# Designing a minibinder for a helix-turn-helix protein

The target is a helix-turn-helix domain protein from Planctomycetia, possibly just one domain of it.

Target sequence: MEPSPTSLQLLTVPEVGERLKISTSAVYRLVESGRLSCHRIGNGRGVIRVSECDLREYLESCRQSRSTREPQAMVTRKPLRHLSA

Starting minibinder, 94 residues: GPPPVEVPEEIMEEIKAFMEKNGIGEDLPEDMQRRIIEQVARDNLEEIRRGMSPLEMIRNLRYAVMNIRDSFPPSEEEAEAYDRLIDTLEEMLQ

Computed backbone of the complex, before any changes:
Amino acid sequence: MEPSPTSLQLLTVPEVGERLKISTSAVYRLVESGRLSCHRIGNGRGVIRVSECDLREYLESCRQSRSTREPQAMVTRKPLRHLSA
Amino acid sequence: GPPPVEVPEEIMEEIKAFMEKNGIGEDLPEDMQRRIIEQVARDNLEEIRRGMSPLEMIRNLRYAVMNIRDSFPPSEEEAEAYDRLIDTLEEMLQ
Repeated sequence: MEPSPTSLQLLTVPEVGERLKISTSAVYRLVESGRLSCHRIGNGRGVIRVSECDLREYLESCRQSRSTREPQAMVTRKPLRHLSA
Repeated sequence: GPPPVEVPEEIMEEIKAFMEKNGIGEDLPEDMQRRIIEQVARDNLEEIRRGMSPLEMIRNLRYAVMNIRDSFPPSEEEAEAYDRLIDTLEEMLQ
């Protein structure tokens, strides 16, 4: 067993954006919506940091598999326009 | 090109006008206001070009201030000013 360079590596918001190929604003939206977990480090409001594990869990949640089918048109329930919220 | 993002002056003026119209950051030094304008423009250039709603601009201004605060830790006085602005922007979104 060896201490891995991935044991607790924290990414800044710009670094997450570079890894995901999205804007920093999009990263902040993911964090605030709860889709991407993070740590707030320091006193007061702190600074946002994202672990490698958090990033991997997010990417796994985004995985689209051929066995995960949801053709919206094929399996949608009949819309009851009166009942849709 | 290697300067990775040159923000057009028209975009900078649009954001500044938006902040002035909505009273955002008016009590901050001009250097801090300019830094915020540059950050939100860099973070969102393509979306601003396509048209960004007022609520989306407020949200992205808040994220830009957070990004500044996260990237270059400010003095405690600057941090408090940024934190108050972040809170104000959040209240505007509710």

The target's site spans helix residues V13, P14, T24, S25, Y28, R29 and E32, strand residues V47, I48 and R49, and loop residues T12, S23 and R45.

Every structure and outcome here comes from computer prediction, with no assay behind it. Each variant is made from, and compared with, the best design so far, called the current lead.

## 1. Y63R+D87W

Problem: What happens when the binder trades a helix 3 tyrosine for arginine and a helix 4 aspartate for tryptophan?

Solution: Y63R+D87W is predicted to bind worse. Neither it nor the starting design can be placed reliably on the target, so contacts cannot explain why.

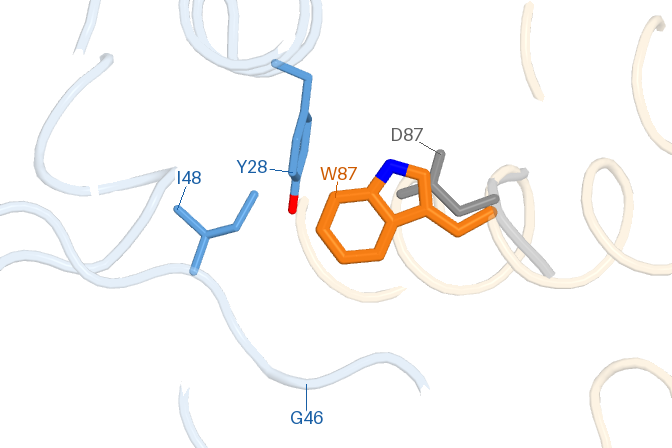
D87W is shown with target Y28, G46 and I48, the old binder overlaid on the new pose (old side chain gray, new orange, target residues blue). Throughout, dashed lines are the polar contacts of just the one model drawn; the text counts only contacts that most of the models share.

## 2. N60P+I86W

Problem: How does the binder fare with proline in helix 3 and tryptophan in helix 4?

Solution: N60P+I86W is predicted to weaken binding, and the pose stays uncertain. Proline lacks the backbone hydrogen that helices use for bonding and may disturb helix 3, but the bulky tryptophan could also be responsible.

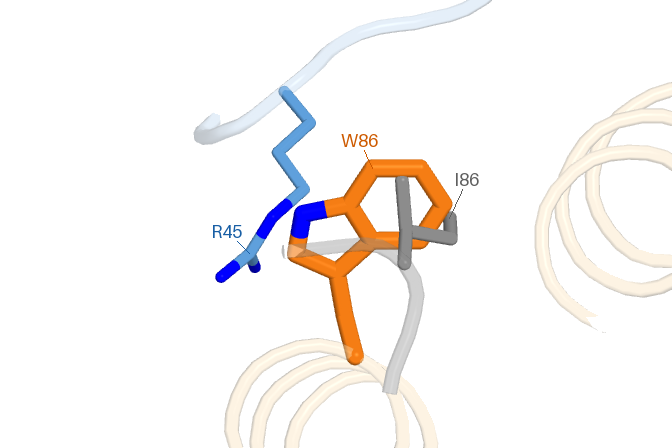
I86W is shown with target R45.

## 3. P73E

Problem: What if a rigid proline in a binder loop becomes a flexible, charged glutamate?

Solution: P73E leaves predicted binding about the same. No clear pose emerges, and the change is not kept.

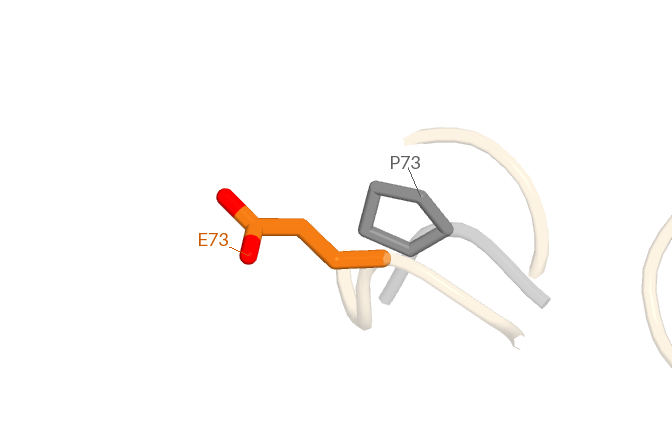
P73E is shown with no target residue close enough to draw.

## 4. V7I+L61F

Problem: Do larger hydrophobic side chains in a binder loop and helix 3 matter?

Solution: V7I+L61F is predicted to bind much as before and is set aside. Neither new residue touches the target consistently, which may be why the added bulk does little.

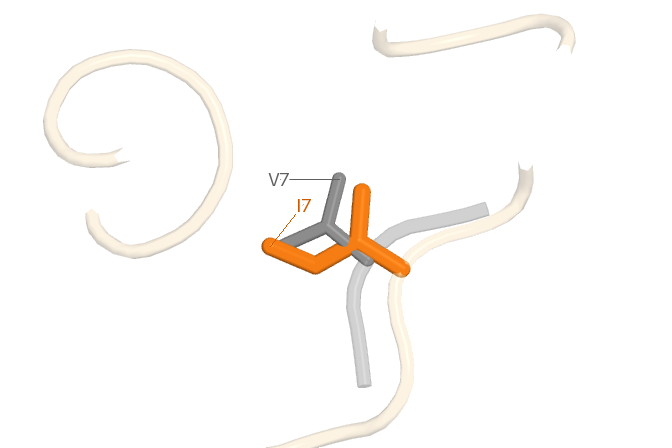
V7I is shown with the old binder overlaid on the new pose and no target residue nearby.

## 5. N67W

Problem: What comes of replacing a small amide in binder helix 3 with a large aromatic group?

Solution: N67W is predicted to bind worse. Tryptophan may be a poor substitute for a compact polar residue here, but without a dependable pose that is a guess.

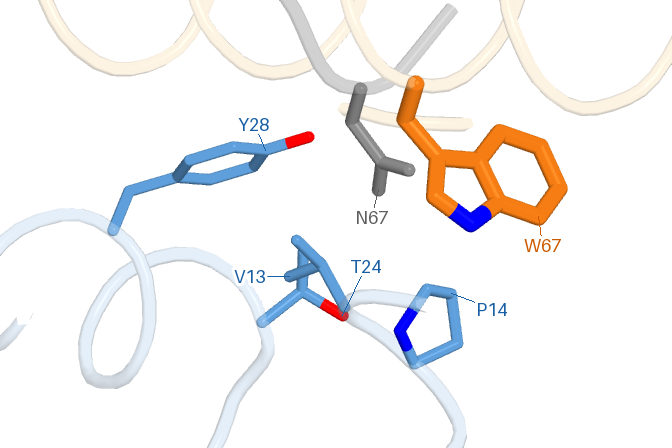
N67W is shown with target V13, P14, T24 and Y28.

## 6. N67D+D83S

Problem: Suppose the same asparagine becomes aspartate while binder helix 4 loses an acid: what follows?

Solution: Weaker binding is predicted for N67D+D83S. Aspartate keeps asparagine's size but adds charge and loses a hydrogen bond donor. The pose is unresolved, and neither change can be blamed alone.

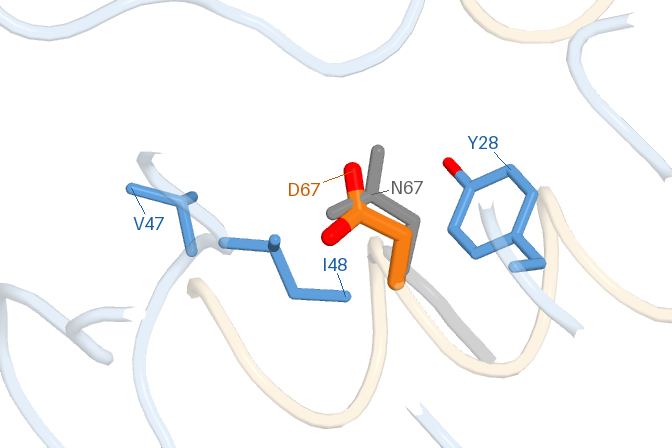
N67D is shown with target Y28, V47 and I48, the old binder overlaid on the new pose.

## 7. R59E

Problem: What does a switch from positive to negative charge do in binder helix 3?

Solution: R59E makes little difference to predicted binding and is not kept. The glutamate finds no lasting partner on the target, suggesting that charge here matters little.

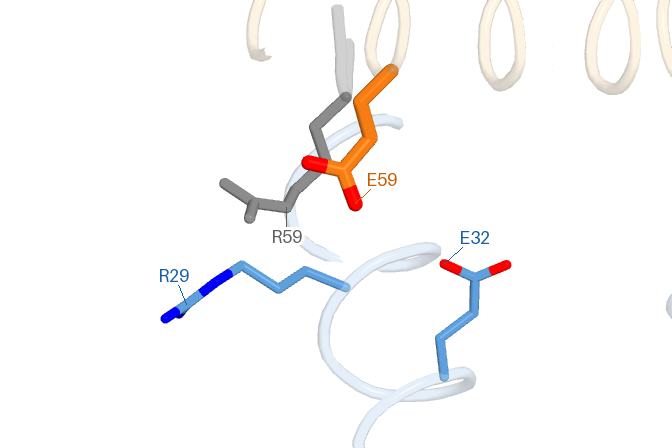
R59E is shown with target R29 and E32.

## 8. Y63E

Problem: How does glutamate compare with tyrosine at binder position 63, in helix 3?

Solution: Y63E is predicted to weaken binding. No trustworthy pose is available, but variants with either charge here have now lost ground. The aromatic ring may be what matters, although arginine came with a second change.

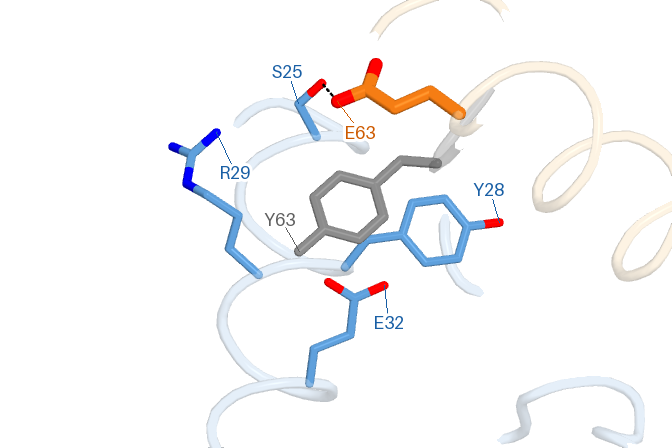
Y63E is shown with target S25, Y28, R29 and E32.

## 9. D83E+D87E

Problem: What if two acids in binder helix 4 each grow by one carbon?

Solution: D83E+D87E is predicted to bind worse. Charge is preserved, so side-chain length may matter at one or both positions, though the uncertain pose cannot show how.

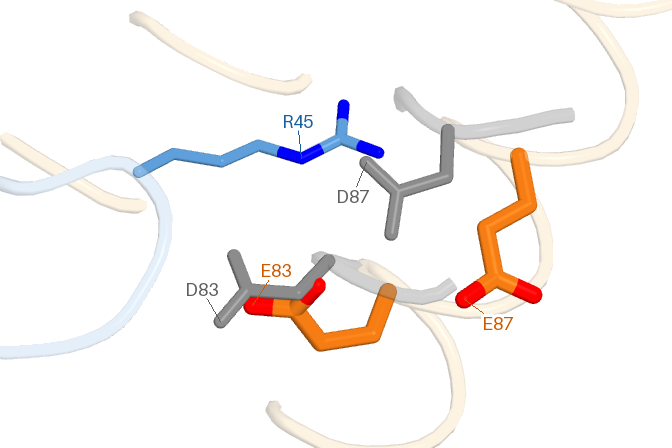
D83E+D87E is shown with target R45.

## 10. M52A

Problem: What is the effect of trimming a binder loop methionine to alanine?

Solution: Predicted binding holds about level with M52A, which is not kept. Placement on the target is unclear with either side chain.

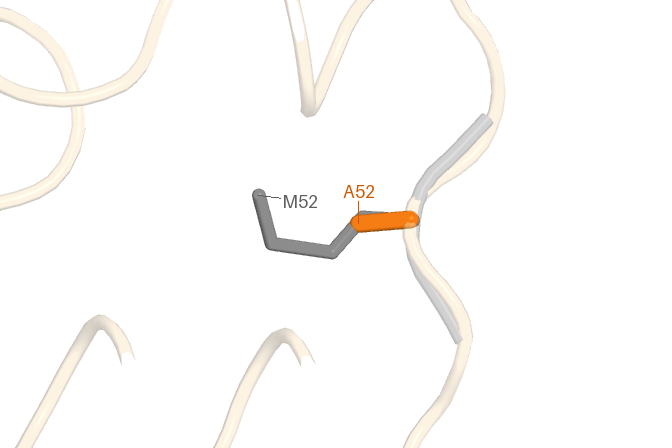
M52A is shown with the old binder overlaid on the new pose and no target residue nearby.

## 11. D43E+R62G

Problem: How does the binder respond to a longer acid in helix 2 and glycine in helix 3?

Solution: D43E+R62G is predicted to bind about equally and is dropped. There are no reliable contacts to compare, and the changes could be individually neutral or offset each other.

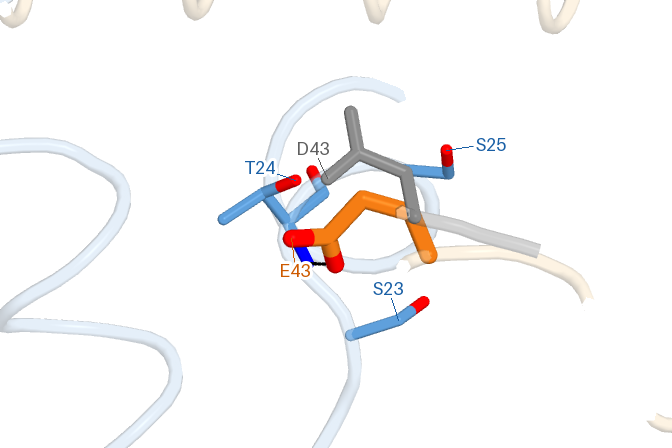
D43E is shown with target S23, T24 and S25.

## 12. D27G

Problem: Does swapping an acid for flexible glycine in a binder loop make a difference?

Solution: D27G leaves predicted binding essentially unchanged and the pose unsettled. The starting design remains the current lead.

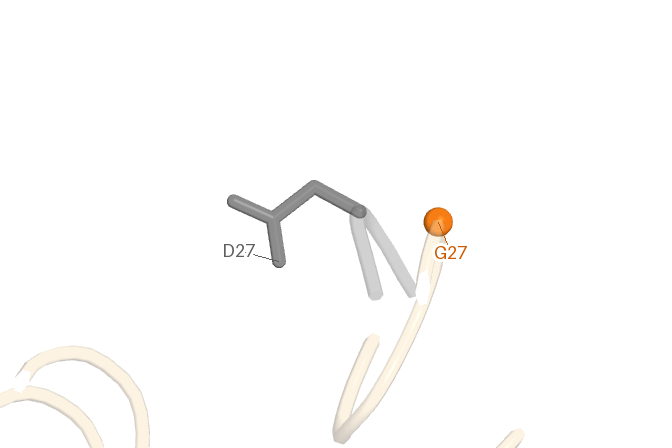
D27G is shown with no target residue in drawing range.

## 13. S71N

Problem: What happens when serine at the end of binder helix 3 becomes asparagine?

Solution: S71N is predicted to strengthen binding and becomes the current lead. The binder now takes a well-defined position, with its N71 resting against target P14. Asparagine extends farther than serine, which may let it reach the proline ring and help seat the helix.

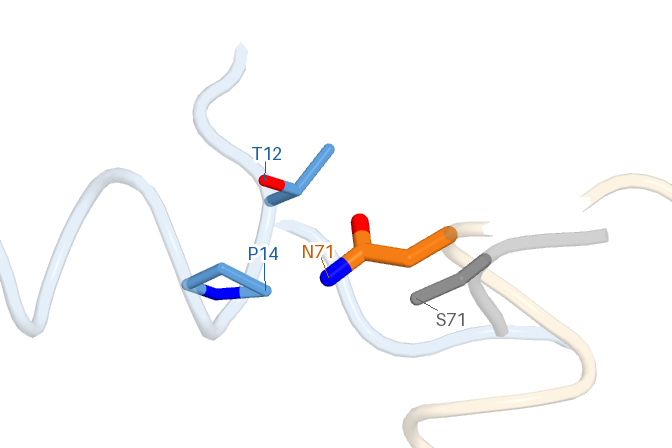
S71N is shown with target T12 and P14.

## 14. M66K

Problem: How does lysine fare in place of methionine in binder helix 3?

Solution: M66K is predicted to bind worse. In the current lead, binder M66 lies against target Y28, whereas the variant has no dependable pose. Methionine's flexible, nonpolar chain suits an aromatic neighbor, and lysine's charged tip may be costly to shield from water there.

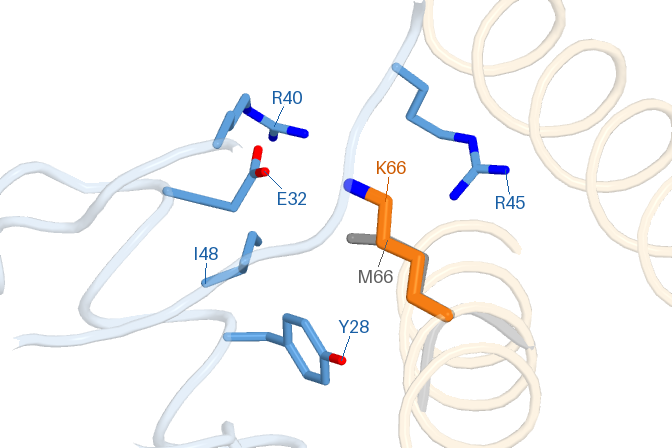
M66K is shown with target Y28, E32, R40, R45 and I48, the variant overlaid on the earlier pose.

## 15. D70W

Problem: What if an aspartate late in binder helix 3 gives way to tryptophan?

Solution: D70W is predicted to weaken binding. Binder D70 sits against V47 in a target strand, and with tryptophan the placement becomes uncertain. The large rings may not fit, and losing an acid beside this arginine-bearing stretch of the target could add to the cost.

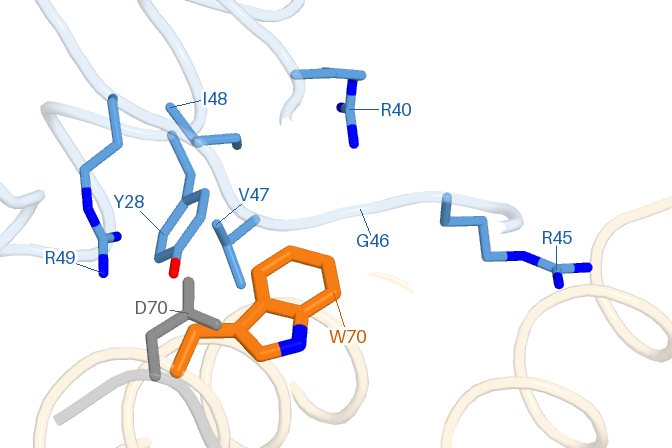
D70W is shown with target residues including Y28, R45, V47 and R49.

## 16. F72Y+E90D

Problem: What follows from adding a hydroxyl to a binder loop phenylalanine and shortening an acid in helix 4?

Solution: F72Y+E90D is predicted to bind far better and joins S71N in the current lead. Binder F72 has no consistent contact, but Y72 settles against target P14. Binder E90 only grazes target R45, and D90 has no regular partner.

Elsewhere, binder D43 now meets target S25 and hydrogen bonds to its backbone, while binder N71 gains a hydrogen bond to target R49. Aromatic rings pair well with proline, so the new packing could help seat the interface, but neither change is tested alone.

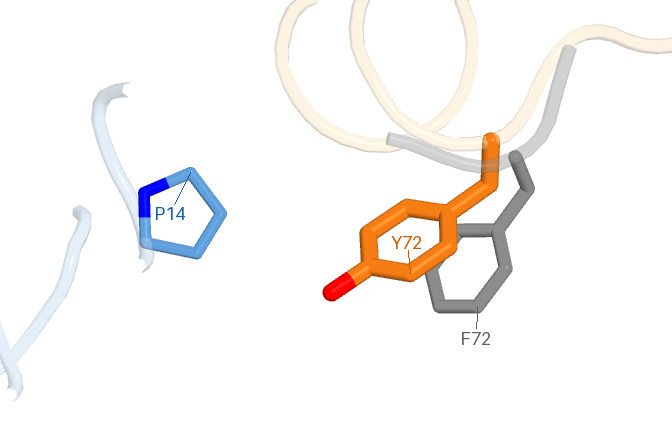
F72Y is shown with target P14.

## 17. D83P

Problem: What does proline do in place of an aspartate in binder helix 4?

Solution: Far weaker binding is predicted for D83P. The salt bridge from binder D83 to target R45 disappears, as does the packing of binder I86 against that arginine. Binder R69 also loses its close approach to target R45, but any relief from like-charge repulsion is apparently too small to compensate. Beyond removing the acid, proline may distort the helix.

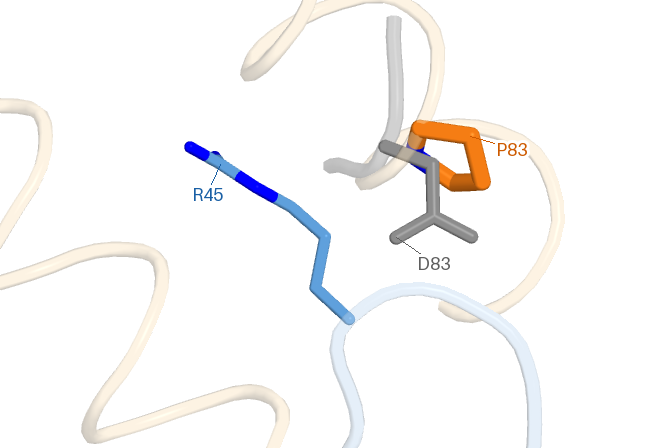
D83P is shown with target R45.

## 18. P74V

Problem: How does valine compare with proline in the loop after binder helix 3?

Solution: P74V is predicted to bind better and is carried into the current lead. Neither residue stays in touch with the target, so contacts do not explain the gain. A freer backbone might help the loop position nearby binder N71 and Y72.

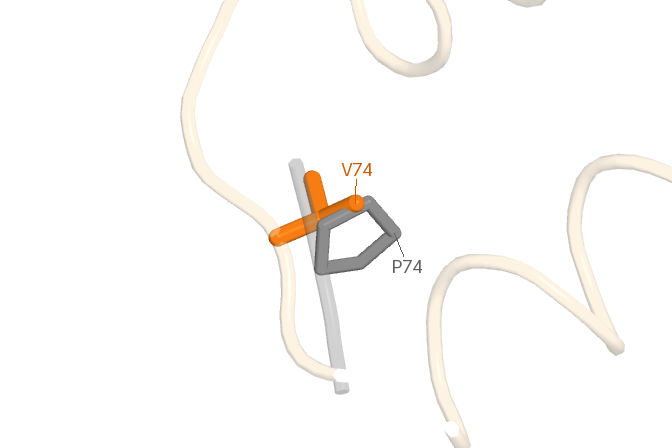
P74V is shown with no target residue near enough to draw.

## 19. M66Q

Problem: What if M66 in binder helix 3 becomes glutamine, similar in length and uncharged, but polar?

Solution: M66Q is predicted to bind far worse and is discarded. Glutamine still leans on target Y28, but binder N67 loses its backbone hydrogen bond to that tyrosine. Binder D70 also loses its salt bridge with target R45, which now lies near the positively charged binder R62. Together with M66K, this suggests that nonpolar packing here keeps neighboring contacts aligned.

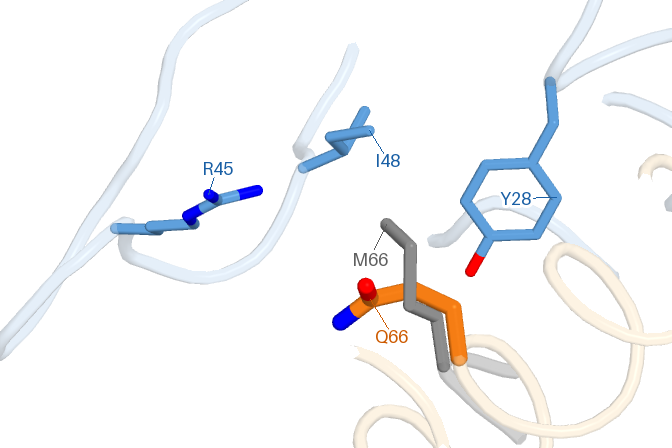
M66Q is shown with target Y28, R45 and I48.

## What this target wants from a binder

The best design is S71N+F72Y+P74V+E90D, which has a confidently modelled interface and is predicted to bind far better than the start.

Final sequence: GPPPVEVPEEIMEEIKAFMEKNGIGEDLPEDMQRRIIEQVARDNLEEIRRGMSPLEMIRNLRYAVMNIRDNYPVSEEEAEAYDRLIDTLDEMLQ

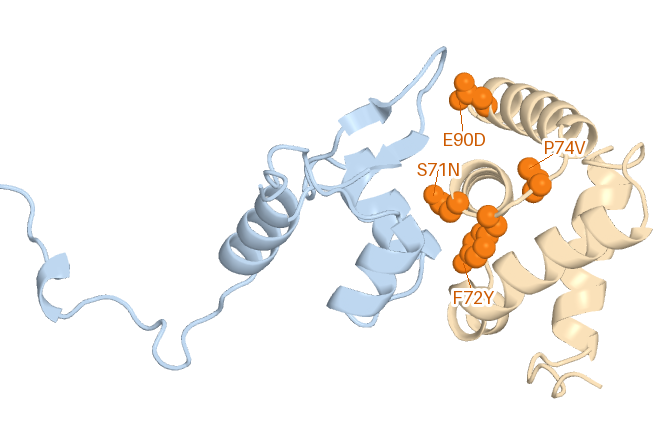
The final complex is shown with the target pale blue, the binder pale orange and side chains that differ from the start as orange spheres.

The predictions favor an interface built on binder helix 3, centered on target Y28. They prefer nonpolar methionine at binder position 66 and appear to favor tyrosine at 63 and a compact, neutral amide at 67. Binder Y63 lies across target S25, Y28 and R29 and hydrogen bonds to E32, while binder N67 fits against target T24 and Y28.

At the helix's end, the favored residues are a small acid, an amide and an aromatic ring. Binder D70 pairs with target R45, binder N71 hydrogen bonds to target Y28 and R49, and binder N71 and Y72 both cover target P14. Valine is preferred to proline at binder position 74. Polar side chains complete the interface: binder Q39 hydrogen bonds to target T24, binder D43 to target T24 and S25, and binder N60 to target R29.

The predictions argue against charge at binder position 63, polar residues at 66, and tryptophan at 67 or 70. They also favor keeping aspartate and avoiding proline at binder position 83, although its earlier salt bridge is not among the final contacts.